How does a small binding surface grip a site where charged side chains crowd around hydrophobic ones? Covering the nonpolar groups pays only if the neighbouring charges keep their water or find partners. Here the target is a PqqD family protein from unclassified Theionarchaea, with a largely helical site rich in carboxylates, and the binder is a nanobody.

Target sequence: MEHDYKPKKTDRLISREEDENLLIFDPDTGSIKVLNETAALIWNSIDEKNSVKDIVDIICRENPDEDRKTIEEDVLRFLRDLQEHSYIEE

Starting nanobody: QVQLVEYGGGSVQAGGYLRLSCVASGSISDFVAMGWYRQAPGKERELVASIGRLGKTDYADSVKGRFTISRDNAKNTVYLQMNSLKPEDTAVYYCAAQPDYLSTERYWGQGTQVTVSS

The two are predicted to dock like this:
Amino acid sequence: MEHDYKPKKTDRLISREEDENLLIFDPDTGSIKVLNETAALIWNSIDEKNSVKDIVDIICRENPDEDRKTIEEDVLRFLRDLQEHSYIEE
Amino acid sequence: QVQLVEYGGGSVQAGGYLRLSCVASGSISDFVAMGWYRQAPGKERELVASIGRLGKTDYADSVKGRFTISRDNAKNTVYLQMNSLKPEDTAVYYCAAQPDYLSTERYWGQGTQVTVSS
């Protein structure tokens, strides 16, 4: 996944904030996924305008004590998981 | 297959301290989060504490300020330091690992009993 790629959420998905978590509902499958605080921040940063690099920058700002390389690996892992579930468009 | 084994459970009087350990058979850096859940008799299993891959911690309100979660990636171990224990903390404590951010399933340990007498 290229760093200048700008992910887009699949339009059918419905998301809701619940306490410190975020729920994603897929009405086509009936699936509900629960995102922890880190995954929710990544998800909320997907807006067709932010590149992968921009998303990594956002997470780095919110986790100043953590190594950028580790954050980048974590963001890419999550974006790949979203692609595999068709939660972001290709 | 991942195996999780809890250590450090036991009996203690109220106000006491215990430290739980959870040793994983694989690298804990591969999980997006690890944590501790507890289940008292007749109650649902509840989250006690979690630690994310990036070091972010989360605690149940009932344990904030008393319990501390930490991890040692080199030892594939997650710890729960339990201070100022109360009878209400009596439960079986389970270690859990979340393999992926979208997973609803967790790997679970067998559990360790913690008993706090008044």

Nothing here was tested at the bench: all structures and binding outcomes are computed. Numbering runs sequentially along each chain, not by an antibody scheme. Each design is made from, and compared with, the best so far, called the template.

The first design is Y101F/T104A, in the binder's CDR3. Tyr101 rests against the target's Asn36, Ala39 and Phe78 and hydrogen-bonds to its Asp74, while Thr104 grazes its Ile32 and Lys33. The predicted outcome is a large loss of binding. No reliable pose emerges, and although both replacements remove a hydroxyl, neither can be singled out.

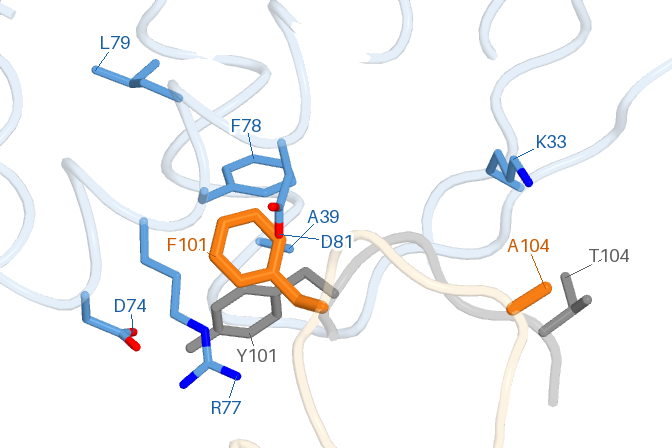
Y101F/T104A overlaid on the template's pose near target Lys33, Asp74 and Phe78, with old side chains gray, new ones orange and target residues blue. Dashes in these pictures mark polar contacts in a single prediction; the text counts only contacts that most of the models share.

D30Q/Y101K pairs that tyrosine with CDR1's Asp30, whose backbone hydrogen-bonds to the target's Arg77. Against the target, the prediction is unfavorable. The placement is uncertain, but a charged lysine is probably a poor substitute for a ring beside the target's Phe78.

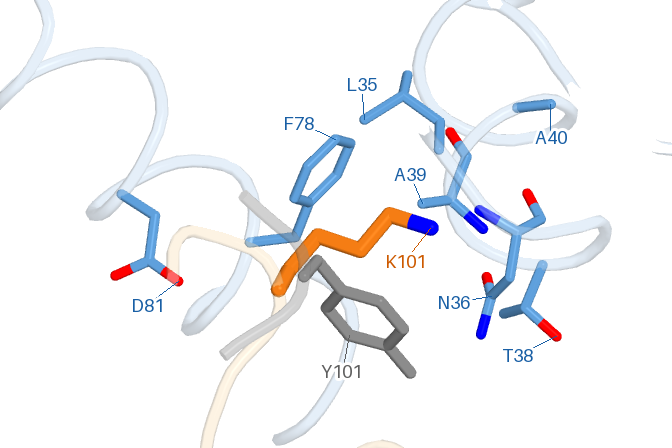
Y101K overlaid on the template's pose near target Asn36, Ala39 and Phe78.

L54V/Y101G changes the same tyrosine and CDR2's Leu54, which lies against the target's Glu66, Ile71 and Asp74. The computed verdict on binding is strongly unfavorable. No convincing complex forms, perhaps because shrinking both side chains gives up too much buried surface.

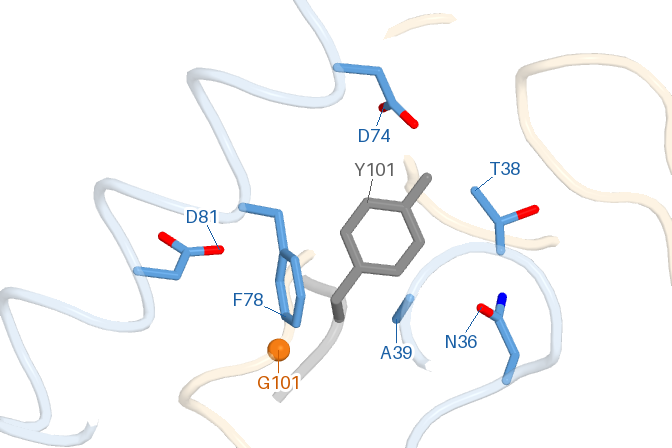
Y101G overlaid on the template's pose near target Ala39, Asp74 and Phe78.

L54N/L102N replaces that leucine and CDR3's Leu102, which nestles among the target's Lys33, Phe78, Asp81, Leu82, His85 and Tyr87. It is expected to yield a much looser binder, and its pose is unresolved. Asparagine is near leucine in size, but burying its amide beside nonpolar groups likely costs hydration without repayment.

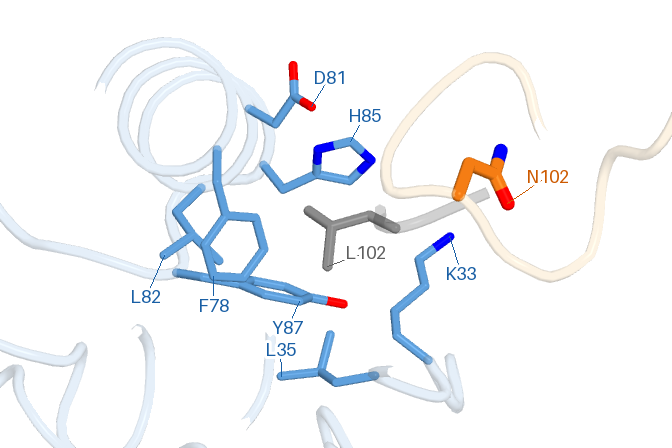
L102N overlaid on the template's pose near target Phe78, Leu82 and His85.

V32I/P99S alters two binder residues by the target's Arg77: Val32 in CDR1 brushes it, and Pro99 in CDR3 hydrogen-bonds to it through the backbone. Modelled binding trails the template's, with no trustworthy pose. Serine could make the same backbone bond, so lost loop rigidity or crowding by isoleucine may be responsible.

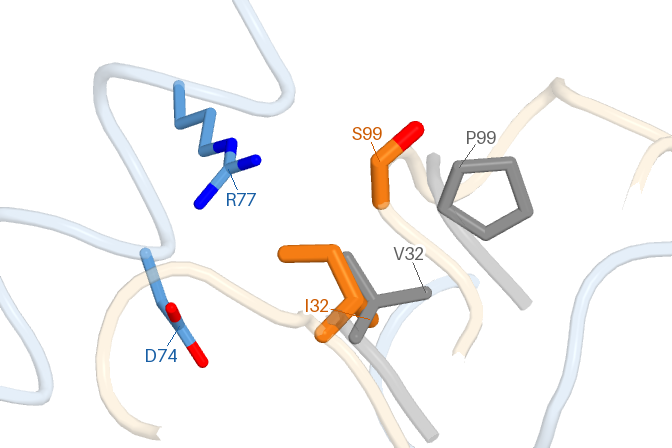
V32I/P99S beside target Asp74 and Arg77.

D30K/L54I returns to the binder's Asp30, bonded to the target's Arg77, and Leu54, beside its Glu66, Ile71 and Asp74. The predicted outcome is a gain in binding, and this design becomes the template. Lys30 keeps the backbone bond, and Ile54 trades the target's Glu66 for its Thr38 and Asn63. The binder's Arg53 also settles against target Asp74, and its Thr104 against target Lys33. Reversing a charge near an acidic surface may help, as may the repacking, but their shares are unknown.

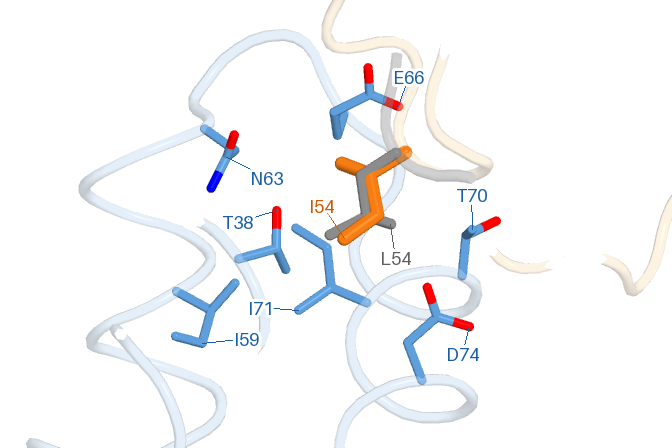
L54I among target Thr38, Asn63, Ile71 and Asp74.

I54L/L102P changes the binder's new Ile54, on the target's Thr38, Asn63, Ile71 and Asp74, and its Leu102, on the patch around target Phe78 and Leu82. The prediction is strongly unfavorable, and the binder finds no definite position. Leu54 was compatible with the starting complex, so suspicion falls on proline, which shortens the side chain and constrains the backbone.

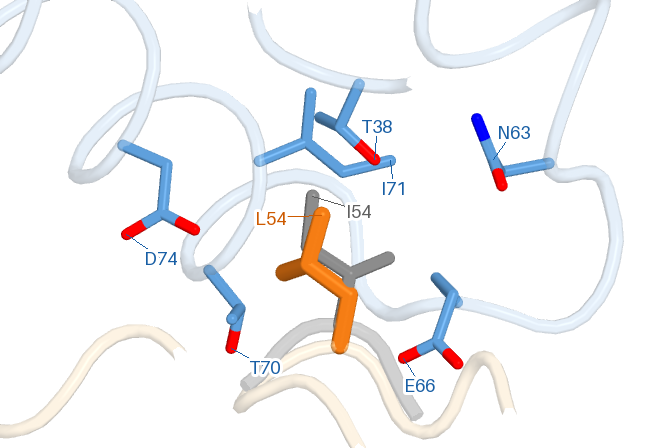
I54L overlaid on the template's pose near target Thr38, Asn63 and Ile71.

R53M/Y101R replaces CDR2's Arg53, salt-bridged to the target's Glu73 and Asp74, and Tyr101, bonded to that same aspartate. The modelled verdict on binding is heavily unfavorable, with the docking left uncertain. Net charge is unchanged, which suggests that where a charge sits matters: one leaves its partners, and another arrives where a ring was packed.

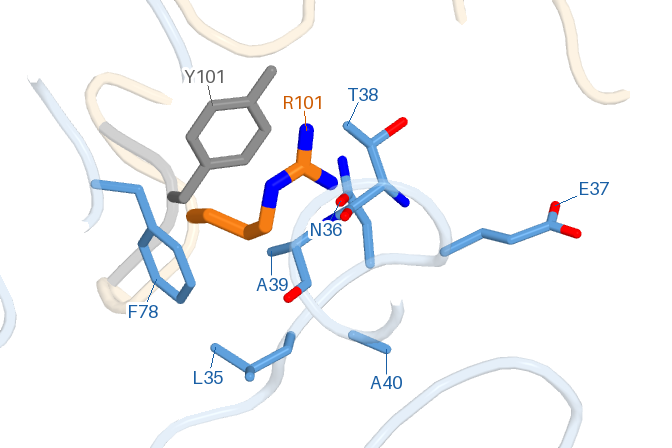
Y101R overlaid on the template's pose near target Asn36, Ala39 and Phe78.

Y101S/L102Y alters the adjacent CDR3 residues that share the target's Phe78. It is predicted to yield a far looser binder, without a credible pose. Moving the ring one position along may leave a gap at 101 and crowd the space at 102.

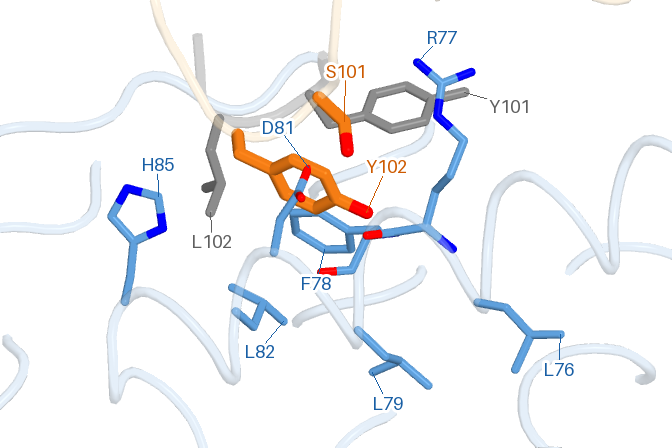
Y101S/L102Y overlaid on the template's pose near target Phe78, Leu82 and His85.

R53M/G55Y changes the binder's salt-bridging Arg53 and its Gly55, which only skims the target's Glu66. Computed binding falls far behind the template's, and the arrangement is undetermined. Methionine cannot pair with carboxylates, and tyrosine may strain a turn that suits glycine.

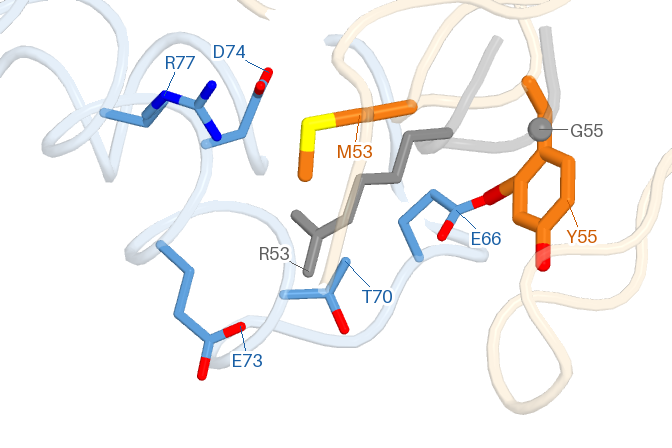
R53M/G55Y near target Glu66, Glu73 and Asp74.

R53F/D100Q takes that arginine together with CDR3's Asp100, which pairs with the target's Arg77 while lying near its like-charged Asp81. The expected outcome is a large loss of binding. No dependable pose results; giving up both sets of ion pairs probably outweighs any repulsion relieved.

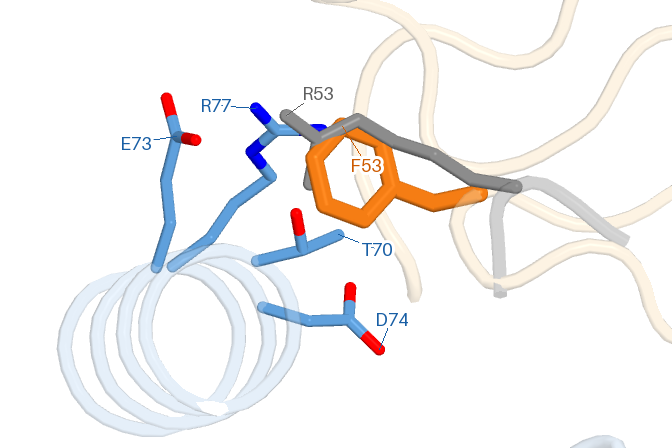
R53F near target Glu73, Asp74 and Arg77.

I54W/Y101F replaces the binder's Ile54, lying between the target's Thr38 and Ile71, and Tyr101, hydrogen-bonded to the target's Asp74. The prediction is favorable, and both replacements enter the template. Trp54 reaches the target's Ile42 and Ile59 and hydrogen-bonds to its Asp74. Phe101 lacks tyrosine's bond but lies against the target's Ala39, Asp74, Arg77 and Phe78. The binder's Arg53 loses target Glu73 but meets Thr38 and moves clear of Arg77, while binder Lys56 bonds to target Asn63. Tryptophan plausibly fills a hydrophobic recess and takes over the bond to Asp74, which could explain why Phe101 fares differently here than alongside T104A.

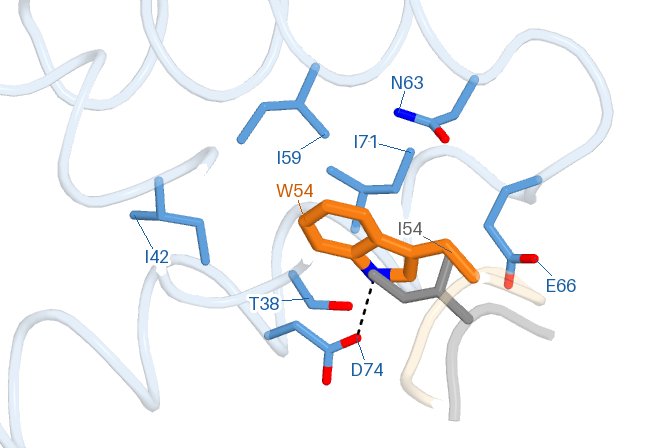
I54W among target Ile42, Ile59, Ile71 and Asp74.

D58N/T104R changes two peripheral binder residues: Asp58 in CDR2 is just within reach of the target's Glu20, and Thr104 of its Ile32 and Lys33. The predicted verdict on binding is sharply unfavorable, and no pose is secure. Such faint contacts explain little, though arginine might be repelled by the target's Lys33.

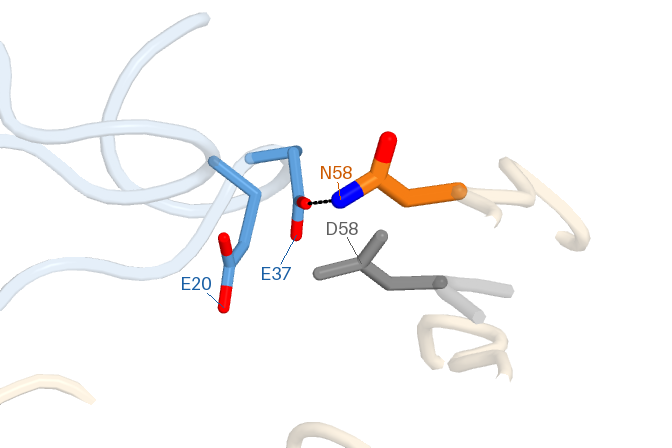
D58N near target Glu20 and Glu37.

K56R/D58N combines that same replacement at 58 with one at CDR2's Lys56, which leans on the target's Glu37 and hydrogen-bonds to its Asn63. It is expected to yield a tighter binder, and becomes the template. Arg56 keeps both contacts and adds a salt bridge to Glu37, a likely source of the gain, while Asn58 still only grazes the target's Glu20. Since D58N is tolerated here, T104R looks the likelier cause of the preceding loss.

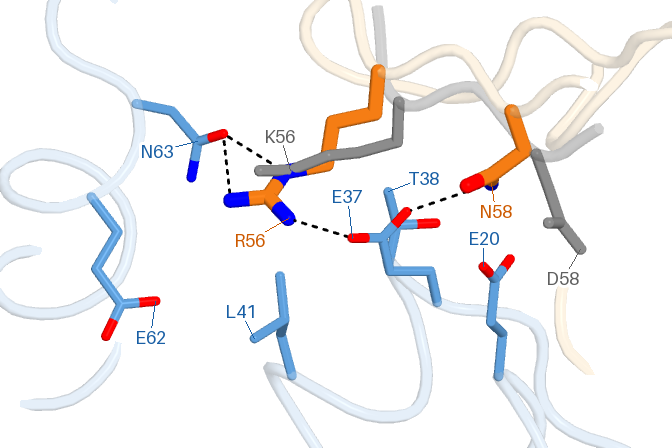
K56R/D58N near target Glu20, Glu37 and Asn63.

W54F/R56L alters the binder's Trp54, set against the target's Leu41, Ile42, Ile59 and Ile71 and bonded to its Asp74, and Arg56, paired with its Glu37. Predicted binding lags well behind the template's, with no clear pose. Neither new side chain can donate a hydrogen bond, and both are smaller, so polar contacts and packing probably suffer together.

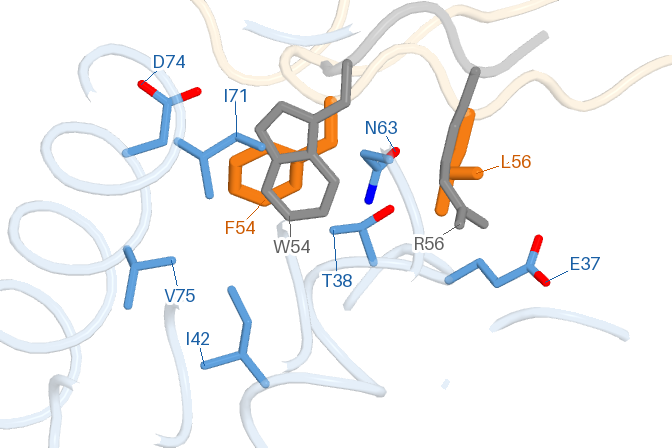
W54F/R56L near target Glu37, Ile42, Ile71 and Asp74.

K30Q/F101E replaces the binder's Lys30, by now salt-bridged to the target's Glu73, and Phe101, against its Ala39, Asp74, Arg77 and Phe78. The computed outcome is a large loss of binding, and the geometry is unsettled. Glutamine forfeits the ion pair, and glutamate likely brings an unwelcome charge into a partly nonpolar spot beside Asp74.

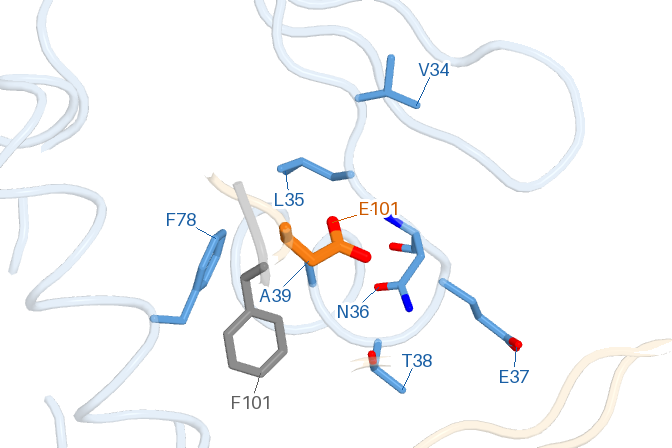
F101E overlaid on the template's pose near target Asn36, Ala39 and Phe78.

F101T/L102G changes the CDR3 pair that covers the target's Ala39, Phe78 and Leu82. The prediction is very unfavorable, with no firm placement. Threonine and glycine are presumably too small to shield this patch from water.

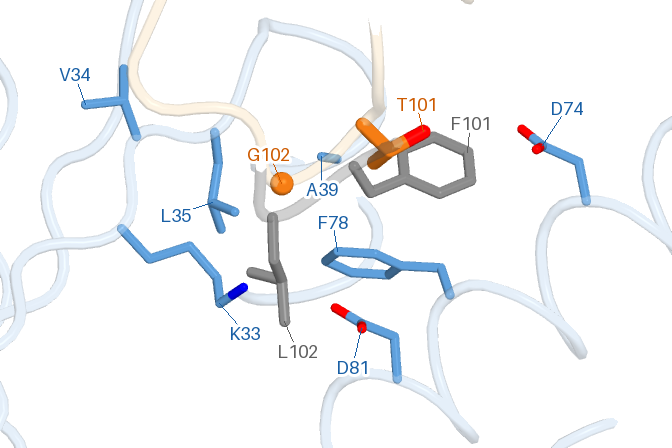
F101T/L102G near target Ala39, Phe78 and Asp81.

R53K/L102V replaces the binder's Arg53, touching the target's Thr38 and paired with its Asp74, and Leu102, against its Phe78, Leu82 and His85. The modelled verdict on binding is strongly unfavorable, again without a reliable pose. Charge and hydrophobicity are both conserved, so reach and shape seem to matter at one position or both.

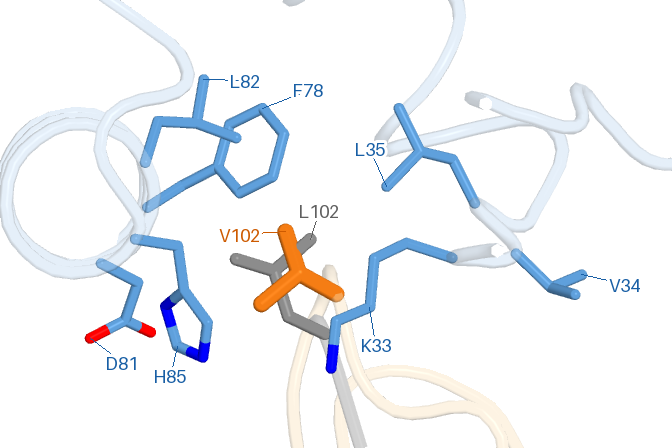
L102V near target Phe78, Leu82 and His85.

The best design overall is therefore the template carrying D30K/L54W/K56R/D58N/Y101F. It is predicted to bind far better than the starting nanobody, and its interface is modelled with confidence.

Final nanobody: QVQLVEYGGGSVQAGGYLRLSCVASGSISKFVAMGWYRQAPGKERELVASIGRWGRTNYADSVKGRFTISRDNAKNTVYLQMNSLKPEDTAVYYCAAQPDFLSTERYWGQGTQVTVSS

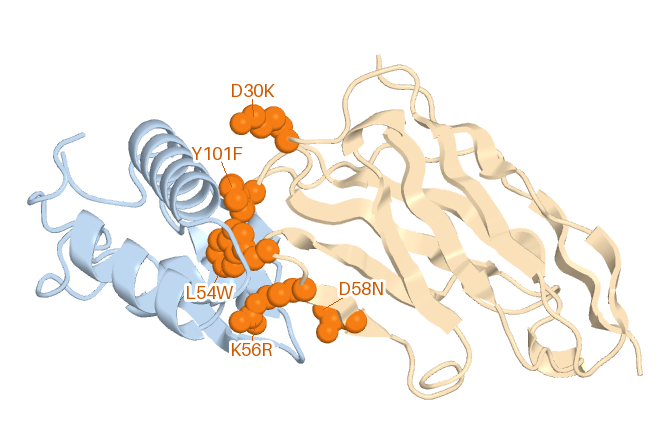
The final complex, with the target pale blue, the binder pale orange and side chains that differ from the start as orange spheres.

The predictions favor two hydrophobic anchors bordered by matched charges. One is tryptophan at binder position 54, reaching the target's Leu41, Ile42, Ile59 and Ile71 while bonding to its Asp74. The other is an aromatic ring at 101 with leucine at 102, covering the target's Phe78 and its neighbours. Around them, the binder's Lys30, Arg53 and Arg56 meet the target's Glu73, Asp74 and Glu37 respectively. Binder Asp100 pairs with target Arg77, which also bonds to the binder's backbone at Lys30 and Pro99.

The predictions disfavor small or charged residues at 101 and shrunken or polar anchors, as well as designs that replace Arg53, Leu102 or even the peripheral Thr104. Because every design changes two residues, these preferences are inferences from combinations rather than isolated effects.